# Shaping a minibinder against a pentapeptide repeat protein

The target is a pentapeptide repeat-containing protein from Actinomycetota. Its binding site lies in loops near the N-terminus of the sequence shown, where nonpolar side chains mix with acidic ones and exposed backbone.

The target sequence is MSPFAVLAEADFEGAILKGVDLHGVVLNKANLKNSMLADSDLSGATLTGADLSGADLSDADLSDADLFNANLEGANLKGANLRGAYLRGVNLRGALMTDSDMTSANLTGADIYGAILTNAVMPDGKIHG

The starting 92-residue minibinder is KVTKKVRVTAPPEEDDGSVRVTLETVTVGGDTWLLIVQRLRDEDTGEPIFRYNLLPVSKDKEKRRRLRRRRRIRITGEENDDGTVDVDIEID

Folding the sequences together gives this model.
């Protein structure tokens, strides 16, 4: 059996990672600034303290990911699956979250100032206008 | 059982604490994969260590999971004097 990849603190700034299977990987404190993660599978990944600012996460699967204190400022999360994600303390300032699904996510202490939440499913399951 | 030999640029040496990587899209057994080569330091000796990961690439999430579920992946590599790494990939 293959263990999950350990990529903590790795420098992926601007990296092309579209459609990559990152399920369960460890990316704590990784630099993912401006990376291209569209359609990727980050389900169950550990991203504590990672810098995802400006990343393209459109249609990415972040279900059950641990994003504690991650930076998602200005990230594109359009259509992203965030079901059950741990978003405590996350910086989502200015993020594009149109059509995202945050059902059962934990947003305690998250900063959503300026985020675009059109049609997002909020943690309680209600759709944001 | 499929194999692939790839020569990639070694991740650069940096003394700033960052973990440098080389990313290479490769075809192995007719499937698309992302090869990740990390340059790390051995905490005890300070010597460079290379670590290798091979992750499926597809827009189809179920296909990606199938590629991982039934496969054993072995990756080894050897750094050359010219700043490249010869990587041997084996998927059972």
């Amino acid at each position: 059996m293959s263990p999950f990849a350990v990529l903590a603190e790795a420098d992926f700034e601007g990296a092309i990672l579209k459609g990559v299977d990152l399920h369960g990987v460890v990316l704590n404190k990784a630099n993912l600034k401006n990376s291209m993660l569209a359609d990727s599978d980050l389900s169950g990944a550990t991203l504590t303290g990672a810098d995802l600012s400006g990343a393209d996460l459109s249609d990415a699967d972040l279900s059950d990911a641990d994003l504690f204190n991650a930076n998602l400022e200005g990230a594109n999360l359009k259509g992203a699956n965030l079901r059950g994600a741990y978003l405590r303390g996350v910086n989502l300032r200015g993020a594009l979250m149109t059509d995202s699904d945050m059902t059962s996510a934990n947003l305690t202490g998250a900063d959503i100032y300026g985020a675009i939440l059109t049609n997002a499913v909020m943690p309680d399951g209600k759709i944001h206008g | 059982k499929v194999t692939k030999k790839v020569r990639v640029t070694a991740p650069p040496e940096e003394d700033d604490g960052s973990v440098r990587v080389t990313l290479e899209t490769v075809t192995v057994g007719g499937d698309t994969w992302l090869l990740i080569v990390q340059r790390l330091r051995d905490e005890d000796t300070g010597e460079p260590i290379f670590r290798y990961n091979l992750l499926p690439v597809s827009k189809d999430k179920e296909k990606r999971r199938r590629l991982r579920r039934r496969r054993r992946i072995r990756i080894t590599g050897e750094e050359n004097d010219d700043g490249t790494v010869d990587v041997d990939i084996e998927i059972d």

All structures and binding outcomes here are computed estimates, and none has been tested by experiment. Each step edits the best design so far, called the template, and is compared with it. Edited positions always belong to the binder.

## The binder's strands and flanking loops

The S18→F/L55→F variant and the starting template are predicted to bind about equally: true or false? False; the variant is predicted to bind better, and it becomes the template. In a binder loop, S18 has no steady partner, whereas F18 rests against target D11 and N31. On strand 4, L55 reaches only target V20, while F55 also meets target A5, L7, L22 and V25. Binder V19 gains a backbone hydrogen bond to target E9, though light rearrangement costs contacts with target A10 and, from binder N53, target A5. The broad rings plausibly cover more surface, but neither edit can claim the gain alone.

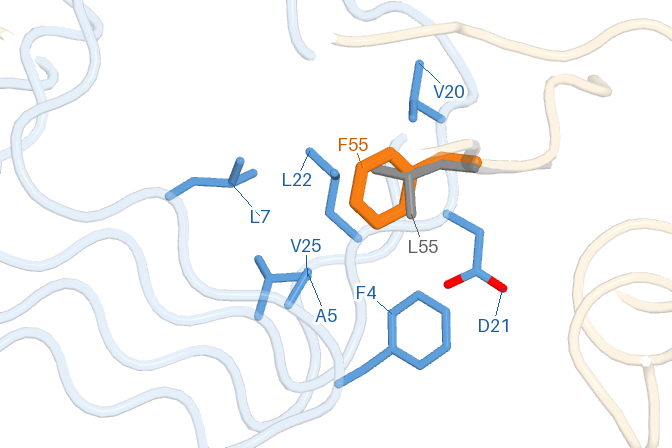
L55→F is shown among target A5, L7, V20, L22 and V25, with the old side chain gray, the new one orange and target residues blue. Throughout, dashed lines are the polar contacts of just the one model drawn; the text follows the consensus of the predictions, so the two can differ.

Will Q38→Y/V57→N let the binder engage the target more strongly? No, far less strongly in the prediction, which finds no reliable placement for it. Q38, on strand 3, hydrogen-bonds to the backbone of target V6 and lies against target L7. Loop residue V57 only grazes target K18, G19 and V20. Losing the glutamine's bond is a possible cause, but this step cannot separate the edits.

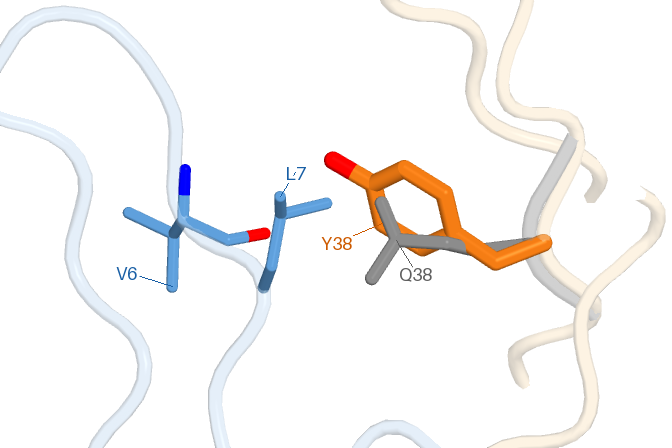
Q38→Y is shown beside target V6 and L7, with the variant laid onto the template's pose.

Is predicted binding lower or higher after V19→A/V57→N? Much lower, again without a trustworthy bound structure. In the template, loop residue V19 forms backbone hydrogen bonds with target E9 and D11 and leans on E9. Alanine has the same backbone groups but less side chain to lean with. Both this variant and the previous one carry N57, yet each has another edit that could be responsible.

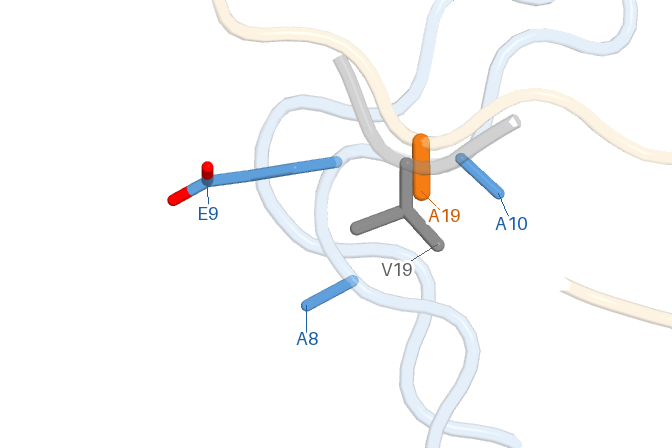
V19→A is shown near target A8, E9 and A10.

## The helix and the contacts around target D11

The K61→E variant and the template should bind about equally: true or false? True, the prediction is about equal, and the template stays. K61, in the binder's helix, forms a salt bridge with target D61 in the starting design but has no steady contact in the present template. E61 has none either, which probably explains why reversing the charge matters so little. Binder R64 and R68 lose hydrogen bonds to the backbone of target D39 and D21, respectively, at no evident cost.

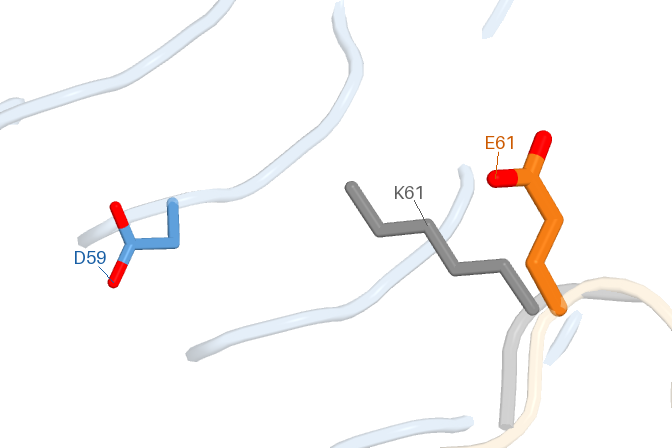
K61→E is shown with target D59.

Will V19→A/Q38→Y strengthen the binder's hold? No, the modeled hold is weaker. A19 keeps the backbone bonds to target E9 and D11 but loses valine's packing against E9. Y38 gives up target V6 and L7, instead bonding to the backbone of target A8 and touching target A10. Tyrosine can therefore find partners here, although the new contacts apparently do not repay what the pair of edits removes.

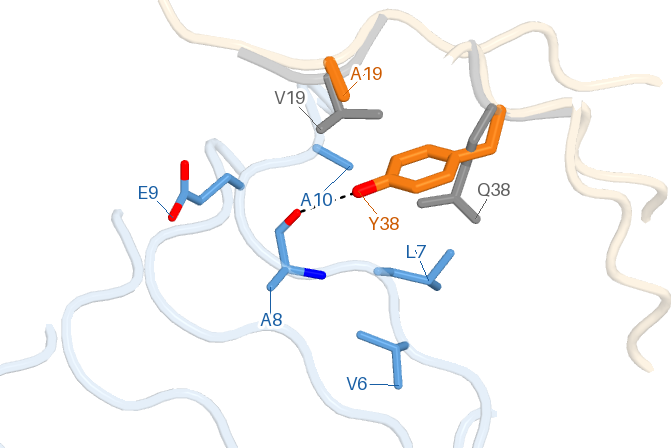
V19→A/Q38→Y is shown along target V6, L7, A8, E9 and A10.

Does expected binding fall or rise after F18→Y/R64→Q? It falls sharply, and the binder's position becomes uncertain. Tyrosine adds a hydroxyl to the ring that lies on target D11 and N31. In the helix, R64 lies against target G19 and D21 and hydrogen-bonds to the backbone of target D39. Glutamine is shorter and uncharged, so it may suit this acidic area less well, but either edit could cause the drop.

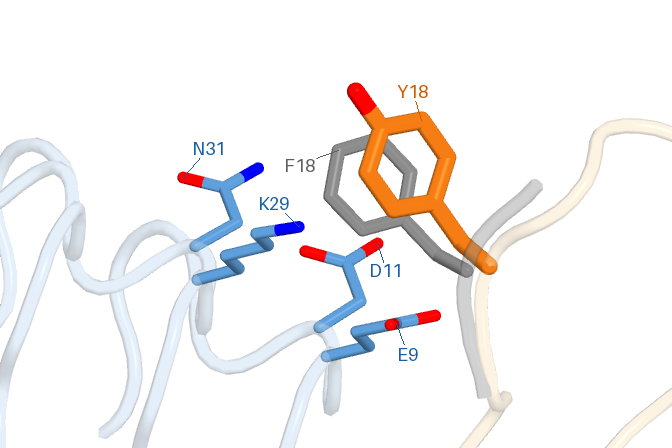
F18→Y is shown near target E9, D11, K29 and N31, with the variant laid onto the template's pose.

The R20→Q/I75→V variant binds about as well as the template in the model: true or false? False; it is predicted to bind better, and both edits carry forward. Loop residue R20 forms a salt bridge with target D11, which Q20 merely brushes. Position 75, on strand 5, has no steady target contact before or after. Binder D16 also ends up near the like-charged target D11, and binder R68 loses its bond to the backbone of target D21. These contacts do not explain the gain, but they show that this salt bridge is dispensable.

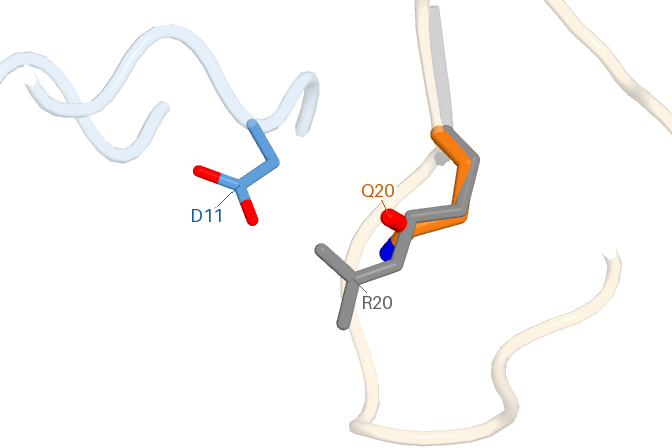
R20→Q is shown beside target D11.

Will R64→K/R68→T make the binder grip more tightly? No, the computed grip is about the same, so the template is unchanged. K64 preserves arginine's hydrogen bonds to the backbone of target G19 and D39 and still touches target D21. Further along the helix, R68 has a salt bridge with target D21 and a hydrogen bond with target H23, while the short T68 scarcely reaches either. Binder K61 regains its salt bridge with target D61, which may compensate. R68 appears replaceable, at least with lysine at 64.

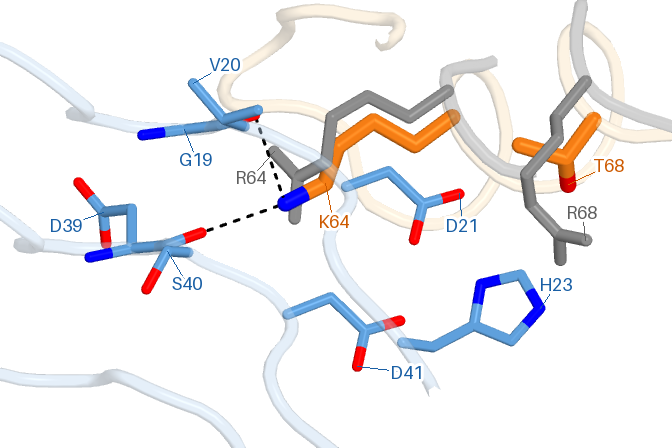
R64→K/R68→T is shown facing target G19, D21, H23, D39 and D41.

## The surface around target V20 and D21

Is modeled binding lower or higher after L23→I/F55→Y? Much lower, and both edits are dropped. On strand 2, L23 touches target F12 and L17, but isoleucine, which branches closer to the backbone, keeps only F12. Y55 contacts target L7, L22 and V25, losing the template's contacts with target A5 and V20. Binder Q38 also loses its bond to target V6. A hydroxyl may fit poorly in this nonpolar patch, though the change at 23 could matter as much.

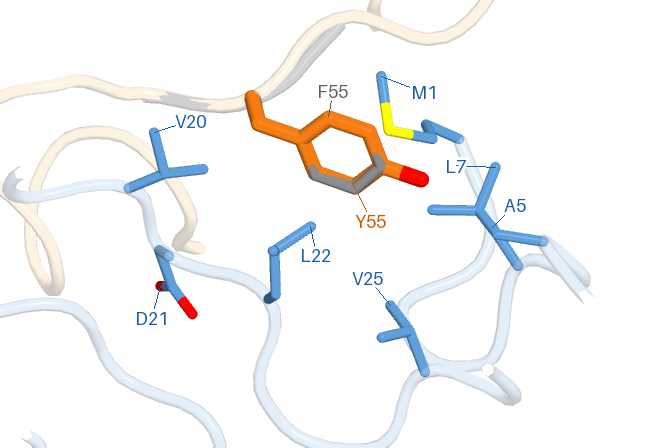
F55→Y is shown among target A5, L7, V20, L22 and V25.

The R64→L/R68→G variant and the template are expected to bind about equally: true or false? False; the variant is predicted to bind far worse, with no dependable binding arrangement. Leucine cannot make R64's side-chain bonds to the backbone of target G19 and D39. Glycine has no side chain to offer target D21 or H23 and tends to destabilize helices. Comparison with the lysine and threonine variant suggests that the helix needs a positive hydrogen-bond donor at 64, a non-glycine residue at 68, or both.

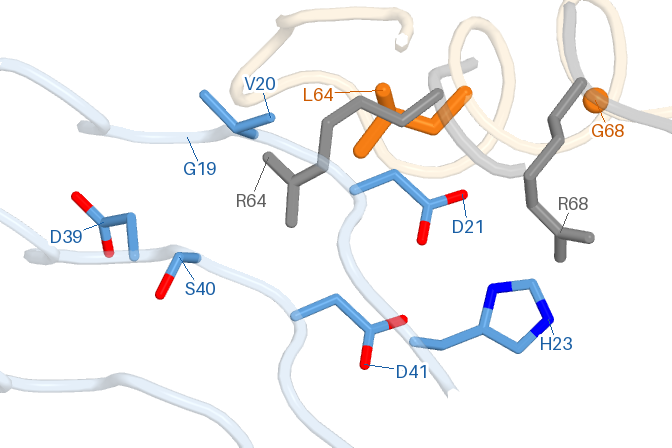
R64→L/R68→G is shown facing target G19, D21, H23 and D39, with the variant laid onto the template's pose.

Will F18→A/L34→H bring stronger binding? No, the prediction is far weaker. A18 only skims target E9 and D11, giving up the ring's coverage of D11 and N31. On strand 3, H34 keeps leucine's contact with target V20, adds target L17 and hydrogen-bonds to the backbone of target I16. Meanwhile, binder L23 loses target F12. Lost packing and a polar ring among nonpolar neighbors could each outweigh the new bond.

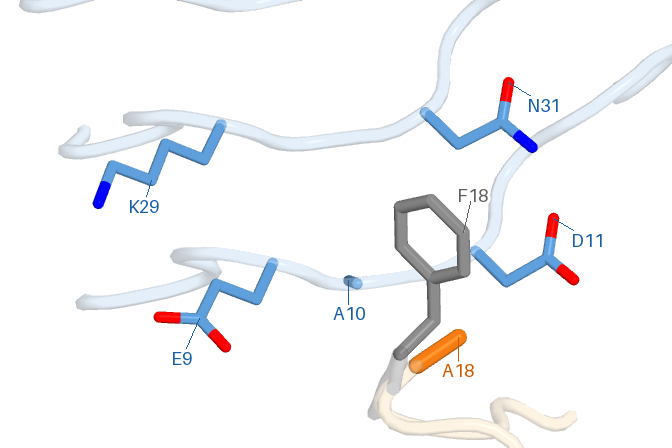
F18→A is shown near target E9, D11 and N31.

Does predicted binding go down or up after V57→N? Up, and this variant becomes the template. V57 is only in glancing contact with target K18, G19 and V20, whereas N57 settles against V20. Asparagine adopts turn conformations more readily than valine, so it may help seat this loop between binder P56 and S58, which bond to the target's backbone. The result also casts suspicion on its earlier partners, Q38→Y and V19→A.

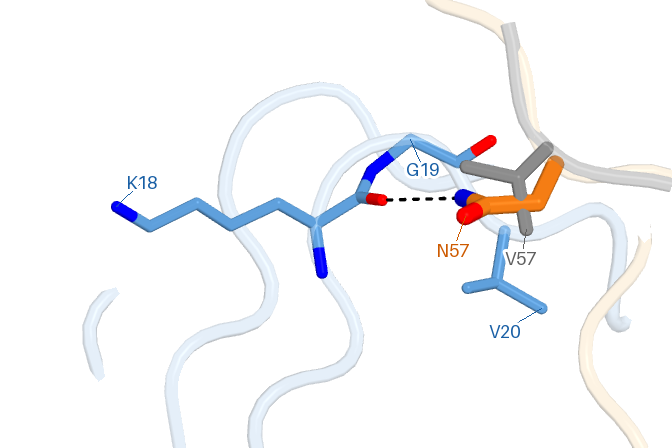
V57→N is shown beside target K18, G19 and V20.

## The target's N-terminal stretch

The L23→V/Q38→Y variant matches the template in computed binding: true or false? False; it is predicted to bind far worse and cannot be placed with confidence. Valine is shorter than the leucine that spans target F12 and L17, and tyrosine replaces the glutamine bonded to target V6. Either could loosen the fit, so the effect of V23 itself remains unknown.

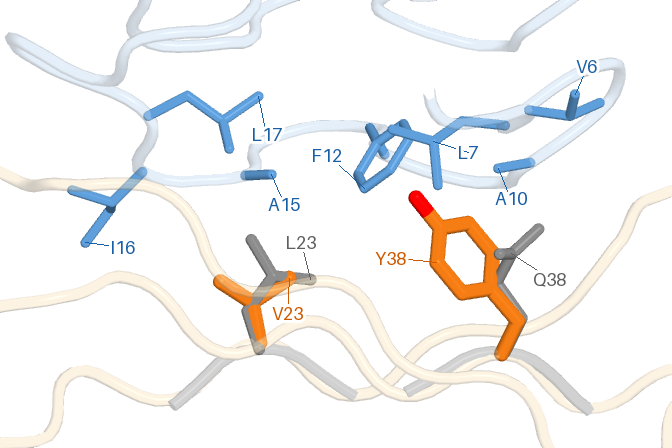
L23→V/Q38→Y is shown near target V6, L7, F12 and L17, with the variant laid onto the template's pose.

Will V19→A alone let the binder engage more strongly? No, far less strongly according to the model. The backbone bonds to target E9 and D11 survive, but the packing against E9 goes. Binder Q38 and R64 also lose their bonds to the backbone of target V6 and G19, respectively. Valine's branched side chain may therefore help position the binder beyond its own loop.

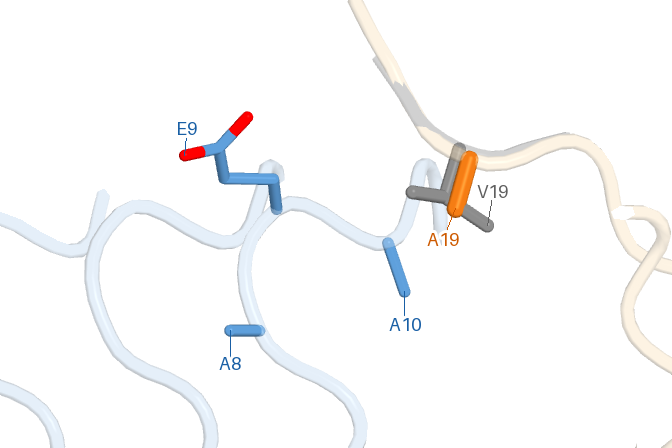
V19→A is shown beside target A8, E9 and A10.

Is expected binding lower or higher after Q38→Y alone? Much lower, and the model settles on no credible complex. This isolates the edit as harmful in this template. Glutamine's slim, flexible side chain can bond to the backbone of target V6 while lying along target L7. The rigid tyrosine ring seems unable to do the same, consistent with its earlier shift to target A8 and A10.

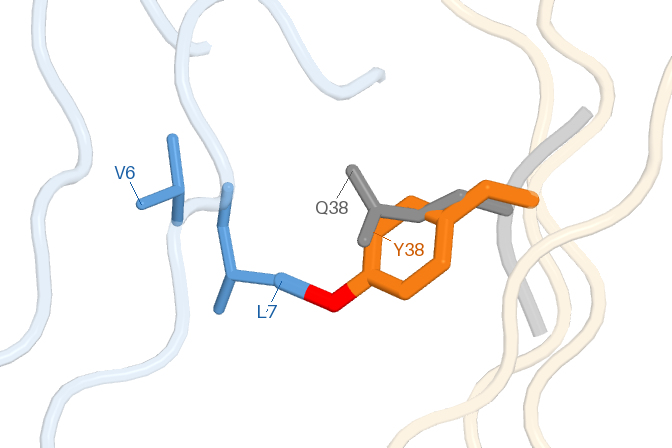
Q38→Y is shown beside target V6 and L7.

On the present template, V19→A/Q38→Y leaves predicted binding about equal: true or false? False; the prediction is far worse, with no convincing placement. The pair removes the valine that leans on target E9 and the glutamine that holds target V6 and L7, and neither edit rescues the other. The same pair cost less on an earlier template, so the size of a penalty appears to depend on the surrounding design.

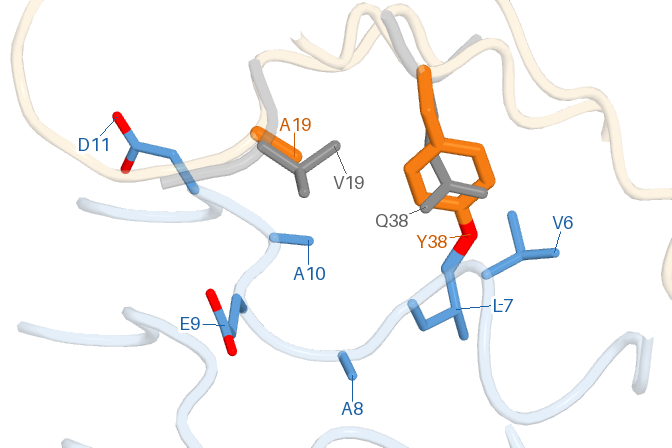
V19→A/Q38→Y is shown along target V6, L7, A8, E9, A10 and D11.

## The whole interface

The best design carries S18→F/R20→Q/L55→F/V57→N/I75→V. It is predicted to bind far better than the start, with a confidently modeled interface.

Its sequence is KVTKKVRVTAPPEEDDGFVQVTLETVTVGGDTWLLIVQRLRDEDTGEPIFRYNLFPNSKDKEKRRRLRRRRRIRVTGEENDDGTVDVDIEID

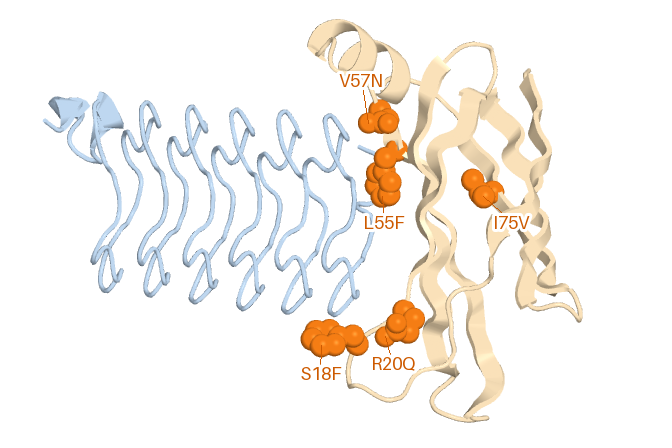
The whole final complex is shown with the target pale blue, the binder pale orange and side chains that differ from the start as orange spheres.

The predictions favor nonpolar coverage framed by hydrogen bonds to the target's backbone. Binder F55 covers target A5, L7, V20 and L22, and binder F18 lies on target D11 and N31. Binder L23 spans target F12 and L17, while binder L34 meets target V20. Replacements at these positions fare poorly, although always alongside another edit.

The clearest preferences in the binder, each tested alone, are valine over alanine at 19, glutamine over tyrosine at 38 and asparagine over valine at 57. In the helix, the models favor a long, positive donor at 64, either arginine or lysine, to reach the backbone of target G19 and D39. Salt bridges from binder positions 20, 61 and 68 appear optional. The predictions argue against shrinking side chains that rest on the target, adding a hydroxyl to either new phenylalanine, or removing both helix arginines without keeping a positive charge at 64.